The target is glutaredoxin from Vairimorpha.

Target sequence: MEDLTLQQALYQNDNFMIVRKGCPFCAEASRMLHYKKIKITEYDKDEYTKLKEEAQEKYKHRTFPLIVLDKQFVGGCSDLKKKSDIE

Starting nanobody, numbered sequentially along the chain: QVQLQESGGGLVQPGGSLRLSCAASGSSFRILVMGWYRQDPGKGRELVALIDTGGSAVYAGSVKGRFTISRDNAKNTVYLEMSSLKPEDTAVYYCNALAEARDGRPYTFWGQGTQVTVSS

A model of the two together, with the target as the first chain:
């Protein structure tokens, strides 16, 4: 799809994640965020290849989901779970 | 701390043109994205245009082809050239910046806004 950059995604969204089709960890992360009423924009890695590449390089995170909350990198599904448990 | 100073607003006739400017100043931050939002009376703010450090620009559909955003990275200044102005472009236009602190944490900064009025 498009040339959306990481800077543009961060500018337009407080919360977003980059996901892969058929990814169970992405589905789990989505359910957790929905349960907590956190609005999040999901970007498919194959439709947003520039965003994916820039995020992977900046955050050194190669798996999916790649989660950003409050414009800050969180990590993947396991990192989201840790953040939620520690609250 | 980043300070944003807007200028260039005013009253114009339909079909007219204006150029808005916004200069960012301050230390300890790296400006990543600059852009413009606008707000109609009684409504929320809407994105008008943004531009990143590489010059990639995004526009709202309502302004594509009429507005042009540009950026002078050396001056940390963003410009919005508005042409073919319509009464529905009447709004307060806010400069906005996404900036990164030394620890890598991003912050959003807003200007005070400048009024654009297109008389009908």

All structures and outcomes here are computed by a structural model, so they are plausible predictions that no measurement has confirmed.

Trial 1. What does Ser56Thr + Pro106Asp do to the starting nanobody?

Result: Predicted affinity falls. The pair adds a methyl group in CDR2 and trades a rigid CDR3 proline for an acid. The model places neither nanobody reliably on the target, so contacts cannot explain the difference. The starting design remains the template, the best design so far.

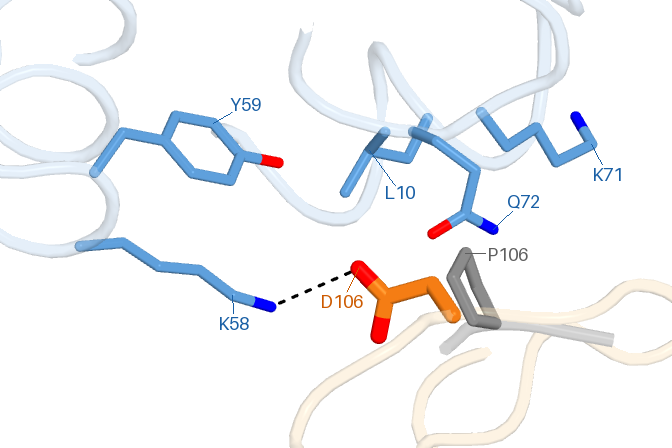
Pro106Asp near target Leu10, Lys58, Tyr59, Lys71 and Gln72, with the old side chain gray, the new one orange and the target's residues blue. Throughout, dashed lines are the polar contacts of just the one model drawn; the text counts only contacts that most of the models share.

Trial 2. How does the template respond to Met34Val + Leu50Glu?

Result: The pair is computed to be unfavorable. It shortens a CDR1 side chain and puts a charge in place of a hydrophobic CDR2 residue. Burying an acid can be costly, but with the binding position still unsettled, that is only a guess.

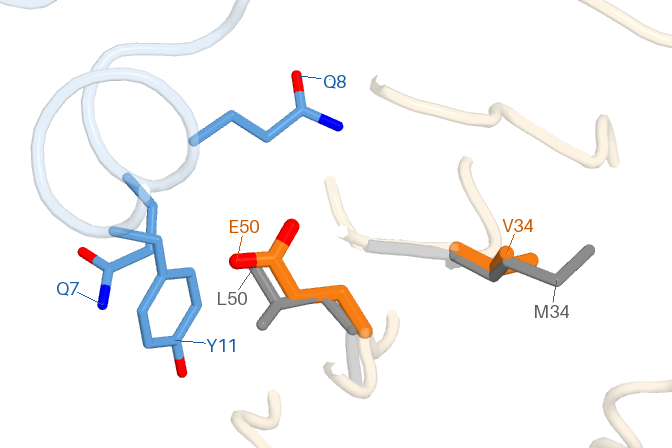
Leu50Glu and Met34Val with target Gln7, Gln8 and Tyr11, the old binder overlaid on the new pose.

Trial 3. What follows from Val58Asn + Ala101Gly?

Result: By the model, this variant is less likely to bind. CDR2 exchanges a hydrophobic side chain for an amide, and CDR3 loses a methyl group. There are no dependable contacts to interpret, and the template stays.

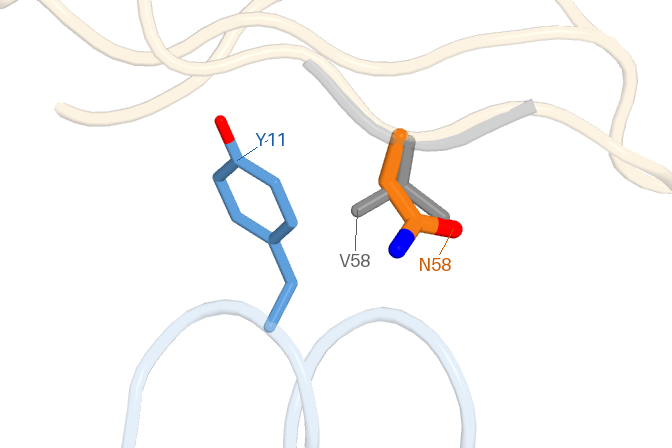
Val58Asn with target Tyr11, the old binder overlaid on the new pose.

Trial 4. What is the effect of Asn96Tyr + Thr108Trp?

Result: These replacements are predicted to weaken binding. Two small polar residues in CDR3 become large aromatics, yet the added surface brings no well-defined interface. Neither is kept.

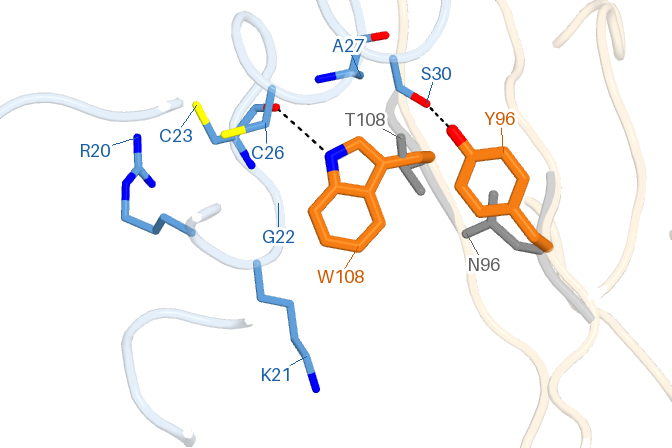
Thr108Trp and Asn96Tyr with target residues including Arg20, Lys21, Cys23 and Cys26, the old binder overlaid on the new pose.

Trial 5. How does Gly35Tyr + Asp52Leu fare?

Result: Predicted affinity drops. A ring appears where CDR1 had no side chain, and a CDR2 acid turns hydrophobic. The placement remains too uncertain to suggest a cause, and the starting design is retained.

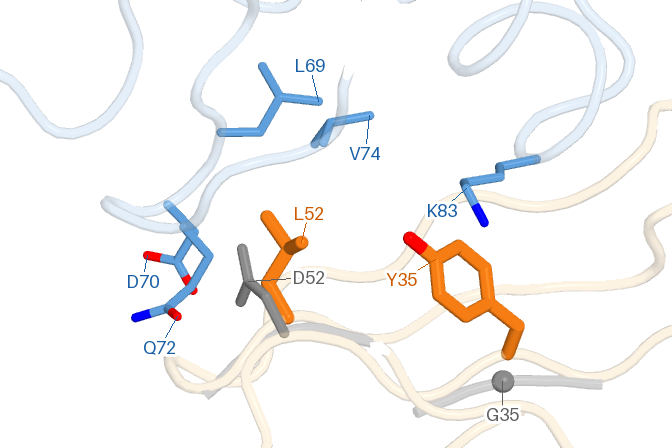
Asp52Leu and Gly35Tyr with target Leu69, Asp70, Gln72, Val74 and Lys83, the old binder overlaid on the new pose.

Trial 6. What happens with Met34Leu + Ala101Gly?

Result: Binding is predicted to strengthen, and the nanobody now takes a definite position on the target. In CDR1, Leu34 only grazes target Tyr11, while Gly101 in CDR3 makes no lasting contact. The benefit may therefore be indirect, through loop shape or internal packing. Ala101Gly also appeared in an unfavorable pair in trial 3, and neither replacement is tested alone. This variant becomes the template.

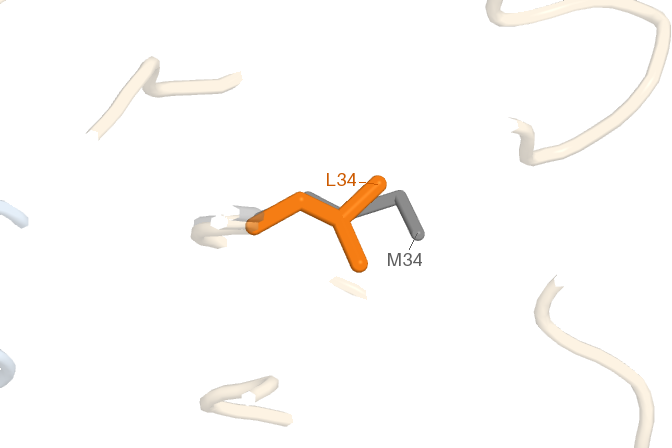
Met34Leu, with no target residue close enough to be drawn.

Trial 7. What does Leu32Ile + Leu34Ile do to this template?

Result: The model finds binding less likely. In the template's CDR1, Leu32 rests against target Gln7 and Leu34 brushes target Tyr11. The variant has no reliable placement. Isoleucine matches leucine in size but branches nearer the backbone, which may disturb the loop. Both leucines stay.

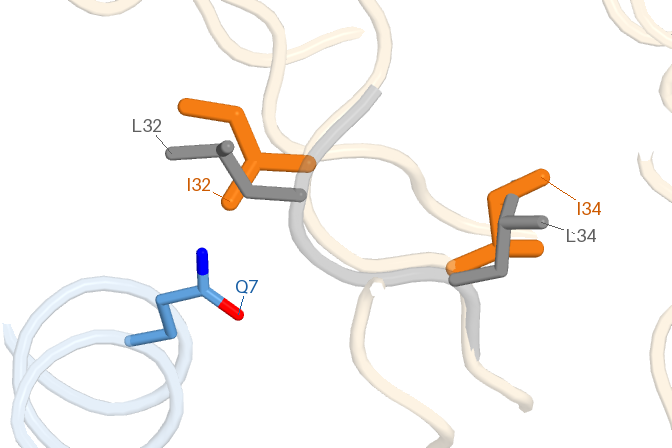
Leu32Ile and Leu34Ile with target Gln7.

Trial 8. How does Leu32Phe + Asn96Ile compare with the template?

Result: Predicted affinity falls sharply. Besides enlarging the residue next to target Gln7, the pair removes Asn96, which lies against target Tyr11 and hydrogen-bonds to it. Isoleucine's side chain cannot form that bond, a possible reason why the interface is no longer defined. The pair is discarded.

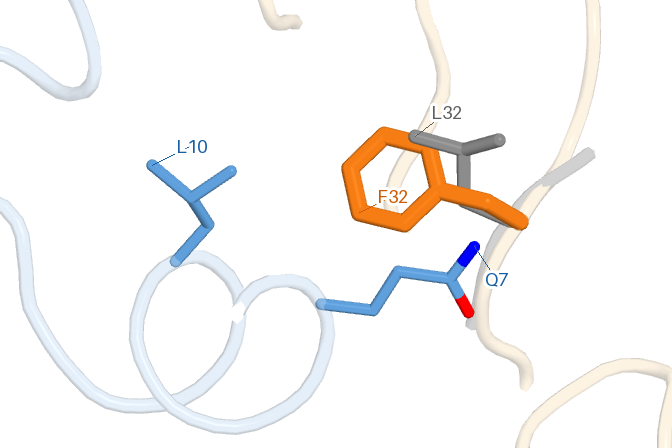
Leu32Phe with target Gln7 and Leu10, the variant overlaid on the earlier design's pose.

Trial 9. What comes of Leu32His + Thr108Pro?

Result: The combination is computed to be strongly unfavorable, and the binding position becomes uncertain. Histidine puts a polar ring where leucine meets target Gln7. Thr108 has only slight contact with target Lys71, so any harm from proline may come through constraining the CDR3 backbone. The template is unchanged.

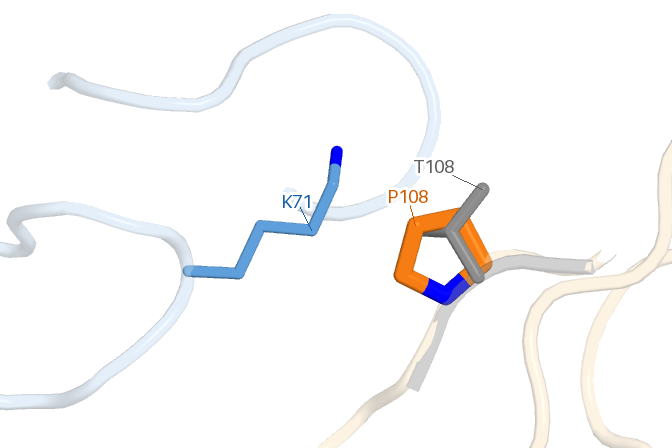
Thr108Pro with target Lys71, the variant overlaid on the earlier design's pose.

Trial 10. What is the outcome of Leu32Tyr + Ser56Tyr?

Result: This variant is much less likely to bind, by the model. The template meets target Gln7 with Leu32 and hydrogen-bonds to target Gln8 through the backbone of Ser56. Tyrosine could in principle keep a backbone bond, so crowding by the rings is a plausible reason why no stable placement emerges. Neither is adopted.

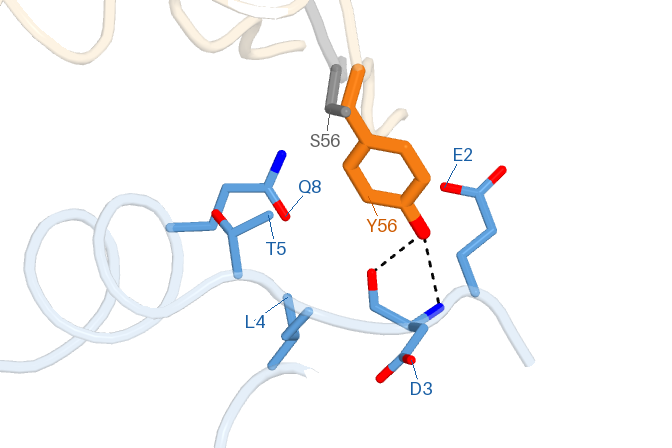
Ser56Tyr with target Glu2, Asp3, Leu4, Thr5 and Gln8.

Trial 11. How does the template take Leu32Phe + Pro106Gln?

Result: Modelled binding weakens. The contacts of Leu32 with target Gln7 and of Pro106 with target Lys71 give way to an uncertain placement. The loss is smaller than in trial 8, which shares Leu32Phe, suggesting that Pro106Gln costs less than Asn96Ile in that setting. The template stands.

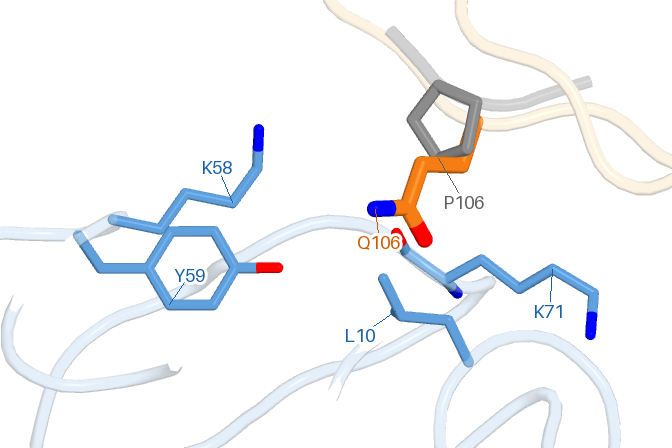
Pro106Gln with target Leu10, Lys58, Tyr59 and Lys71, the variant overlaid on the earlier design's pose.

Trial 12. What does Leu98Ile + Arg105Lys do in CDR3?

Result: Predicted affinity drops steeply, although both replacements are conservative. Leu98 nestles among target Leu10, Tyr11 and Lys71, while Arg105 lies along target Gln72 and hydrogen-bonds to it. The variant loses this defined arrangement, perhaps because the site needs leucine's shape or arginine's broad, flat tip. Both original residues remain.

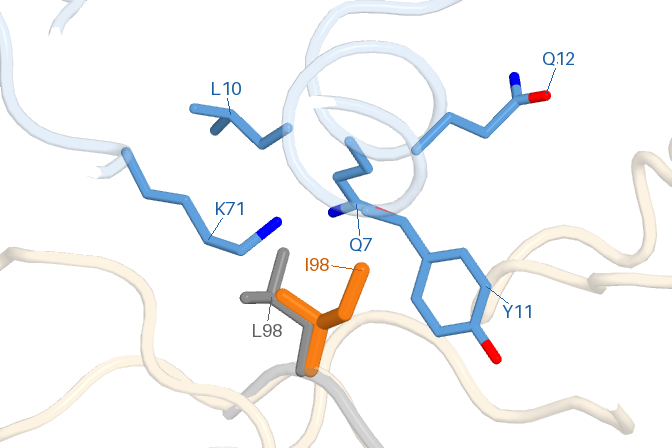
Leu98Ile with target Gln7, Leu10, Tyr11, Gln12 and Lys71, the variant overlaid on the earlier design's pose.

Trial 13. What follows from Leu34Met + Thr53Ala?

Result: The pair is computed to be unfavorable, with no dependable placement. In CDR2, Thr53 hydrogen-bonds to target Gln7 through both backbone and side chain, and alanine lacks the hydroxyl. That loss may matter, but so may the return of the starting methionine near target Tyr11. Neither is carried forward.

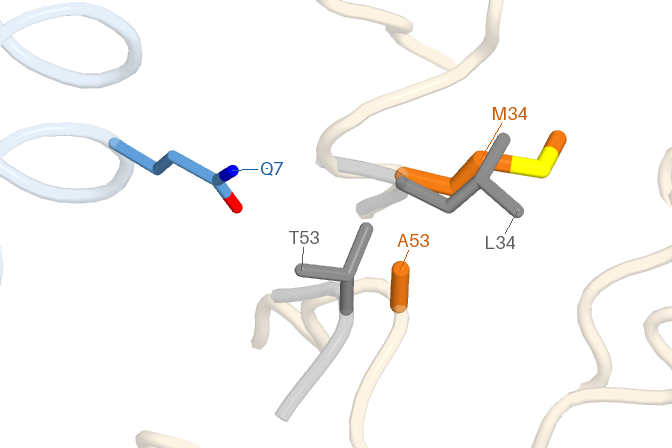
Thr53Ala and Leu34Met with target Gln7.

Trial 14. What is the effect of Asp52Ala + Glu100Gln?

Result: Binding is predicted to weaken greatly. Asp52 hydrogen-bonds to target Thr5 and Gln8 and sits against target Gln7, while Glu100 in CDR3 forms a salt bridge with target Lys58. Removing both carboxylates plausibly takes away polar anchors in separate loops, and the model can no longer position the nanobody. The template keeps both acids.

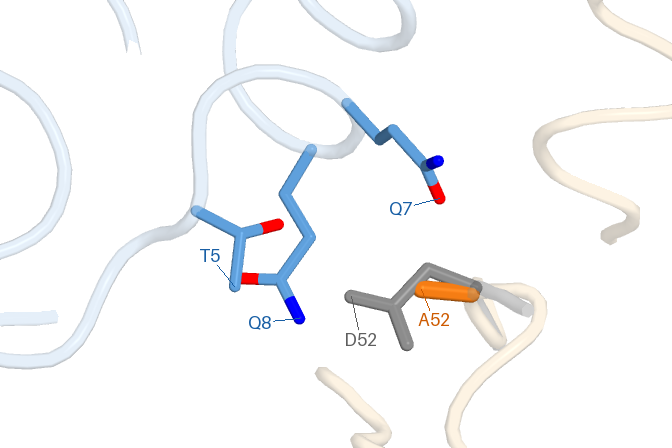
Asp52Ala with target Thr5, Gln7 and Gln8, the variant overlaid on the earlier design's pose.

Trial 15. How does Ala57Thr + Ala97Val fare?

Result: Predicted affinity rises. Thr57 in CDR2 just reaches target Gln8, as alanine did, and Val97 in CDR3 gains a faint contact with target Tyr11. Elsewhere, Thr53 settles against target Gln7 while Leu32 eases away from it. Both new residues are beta-branched and may steady the nanobody's strands, since their own contacts explain little. Both enter the template.

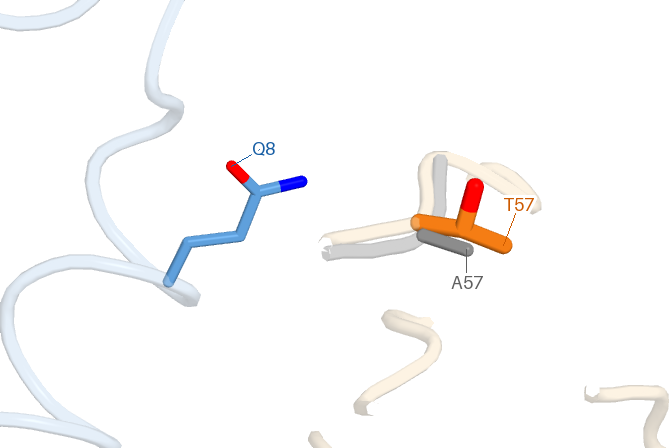
Ala57Thr with target Gln8.

Trial 16. What happens with Leu32Asn + Asn96Arg?

Result: The model rates this variant more likely to bind. Asn32, like leucine before it, only skims target Gln7. Arg96 keeps the backbone hydrogen bond and close fit that asparagine had with target Tyr11, but its side chain now bonds to that tyrosine's backbone. This may outweigh having a positive charge near target Lys71, though the two replacements cannot be separated. The pair joins the template.

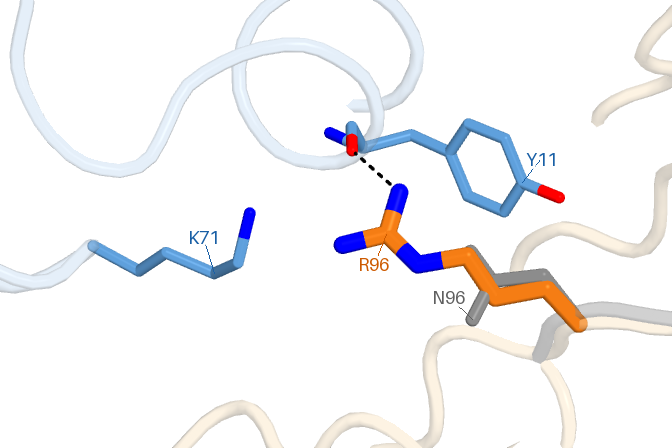
Asn96Arg with target Tyr11 and Lys71.

Trial 17. What does Val33Ile + Gly35Asn do in CDR1?

Result: Predicted affinity falls a long way. Val33 fits against target Gln7 and Tyr11, and the backbone of Gly35 hydrogen-bonds to the same tyrosine. Both replacements add bulk where there may be no room, which would account for the loss of a defined interface. Valine and glycine stay.

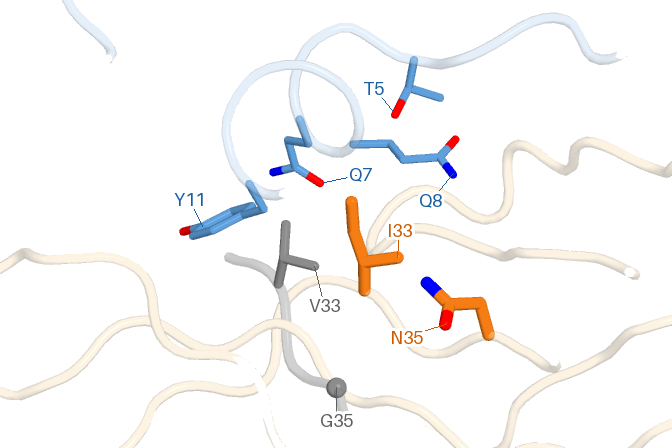
Val33Ile and Gly35Asn with target Thr5, Gln7, Gln8 and Tyr11.

Trial 18. What comes of Asn32Leu + Pro106Asn?

Result: The pair is computed to be favorable. The restored Leu32 still makes only glancing contact with target Gln7. Where proline simply leaned on target Lys71, Asn106 hydrogen-bonds to that lysine's backbone and uses its own backbone to bond to target Gln72. A short amide may suit this spot, although the earlier aspartate and glutamine came with other replacements on other templates. This variant becomes the template.

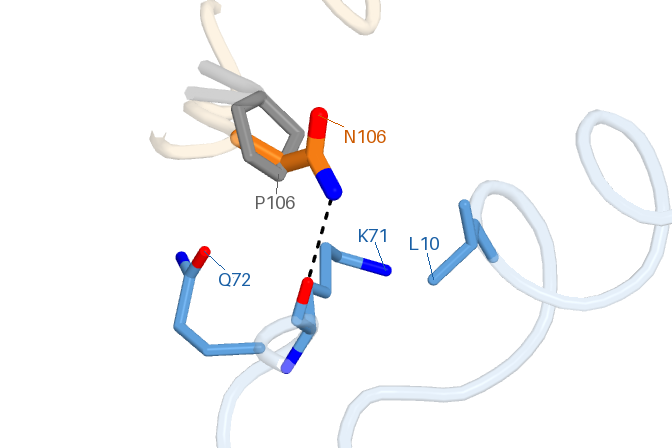
Pro106Asn with target Leu10, Lys71 and Gln72.

Trial 19. How does the template respond to Thr53His + Arg96Trp?

Result: Binding becomes far less likely, by the model, and the placement is uncertain. Thr53 lies against target Gln7 and hydrogen-bonds to it, and Arg96 does likewise with target Tyr11. Rigid rings may be unable to reproduce those bonds, and removing the charge near target Lys71 does not rescue the pair. The template is retained.

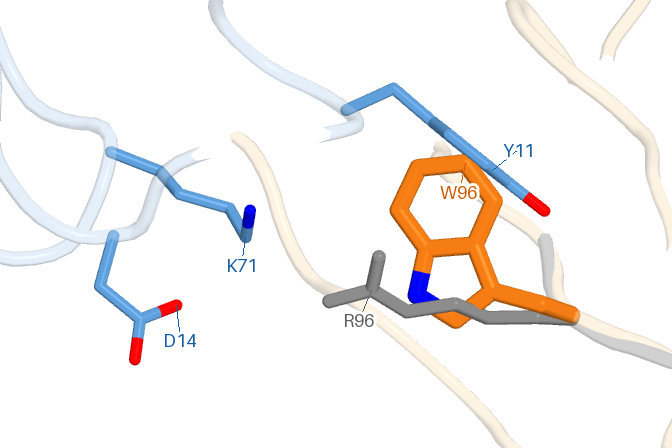
Arg96Trp with target Tyr11, Asp14 and Lys71, the variant overlaid on the earlier design's pose.

The best design is that of trial 18, which carries Met34Leu + Ala57Thr + Asn96Arg + Ala97Val + Ala101Gly + Pro106Asn. It is predicted to bind far better than the starting nanobody, through an interface modelled with confidence.

Final sequence: QVQLQESGGGLVQPGGSLRLSCAASGSSFRILVLGWYRQDPGKGRELVALIDTGGSTVYAGSVKGRFTISRDNAKNTVYLEMSSLKPEDTAVYYCRVLAEGRDGRNYTFWGQGTQVTVSS

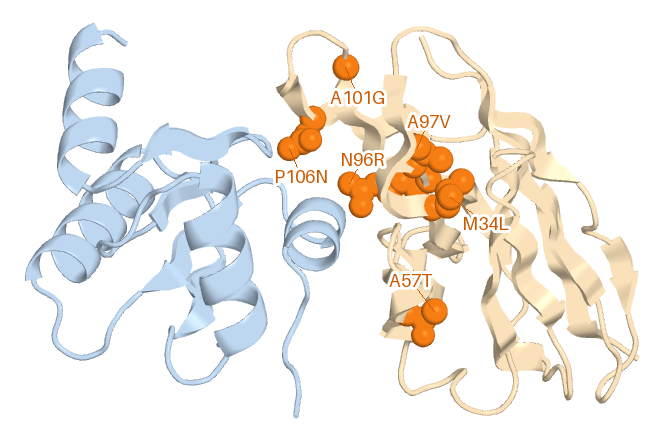
The whole final complex, with the target pale blue, the binder pale orange and side chains that differ from the start as orange spheres.

The predictions favor a binder that wraps the target's helical stretch from Gln7 to Gln12, centered on Tyr11. The binder surrounds that ring with Val33, Leu50, Leu98, Arg96 and framework Tyr37, while Gly35 offers a backbone hydrogen bond with no side chain in the way. Leu98 also reaches target Leu10 and Lys71, and framework Leu47 covers target Gln12.

At target Thr5, Gln7 and Gln8, the model favors short polar side chains, supplied by the binder's Asp52, Thr53 and Ser56, with Leu50 and Val58 adding hydrophobic contact at Gln8. At target Lys71 and Gln72, it favors an asparagine at binder position 106 that can bond to the backbone, with Arg105 alongside. Position 96 appears to want a polar, non-aromatic hydrogen-bond donor, and position 32 accommodates leucine or asparagine.

Because every replacement came in a pair, the cautions are inferences. The predictions argue against rings at binder positions 32, 53, 56 and 96, extra bulk at 33 and 35, and stripping the polar groups from 52 and 53. They also warn against treating similar side chains as interchangeable, since every pair that turned a leucine into isoleucine lowers predicted affinity.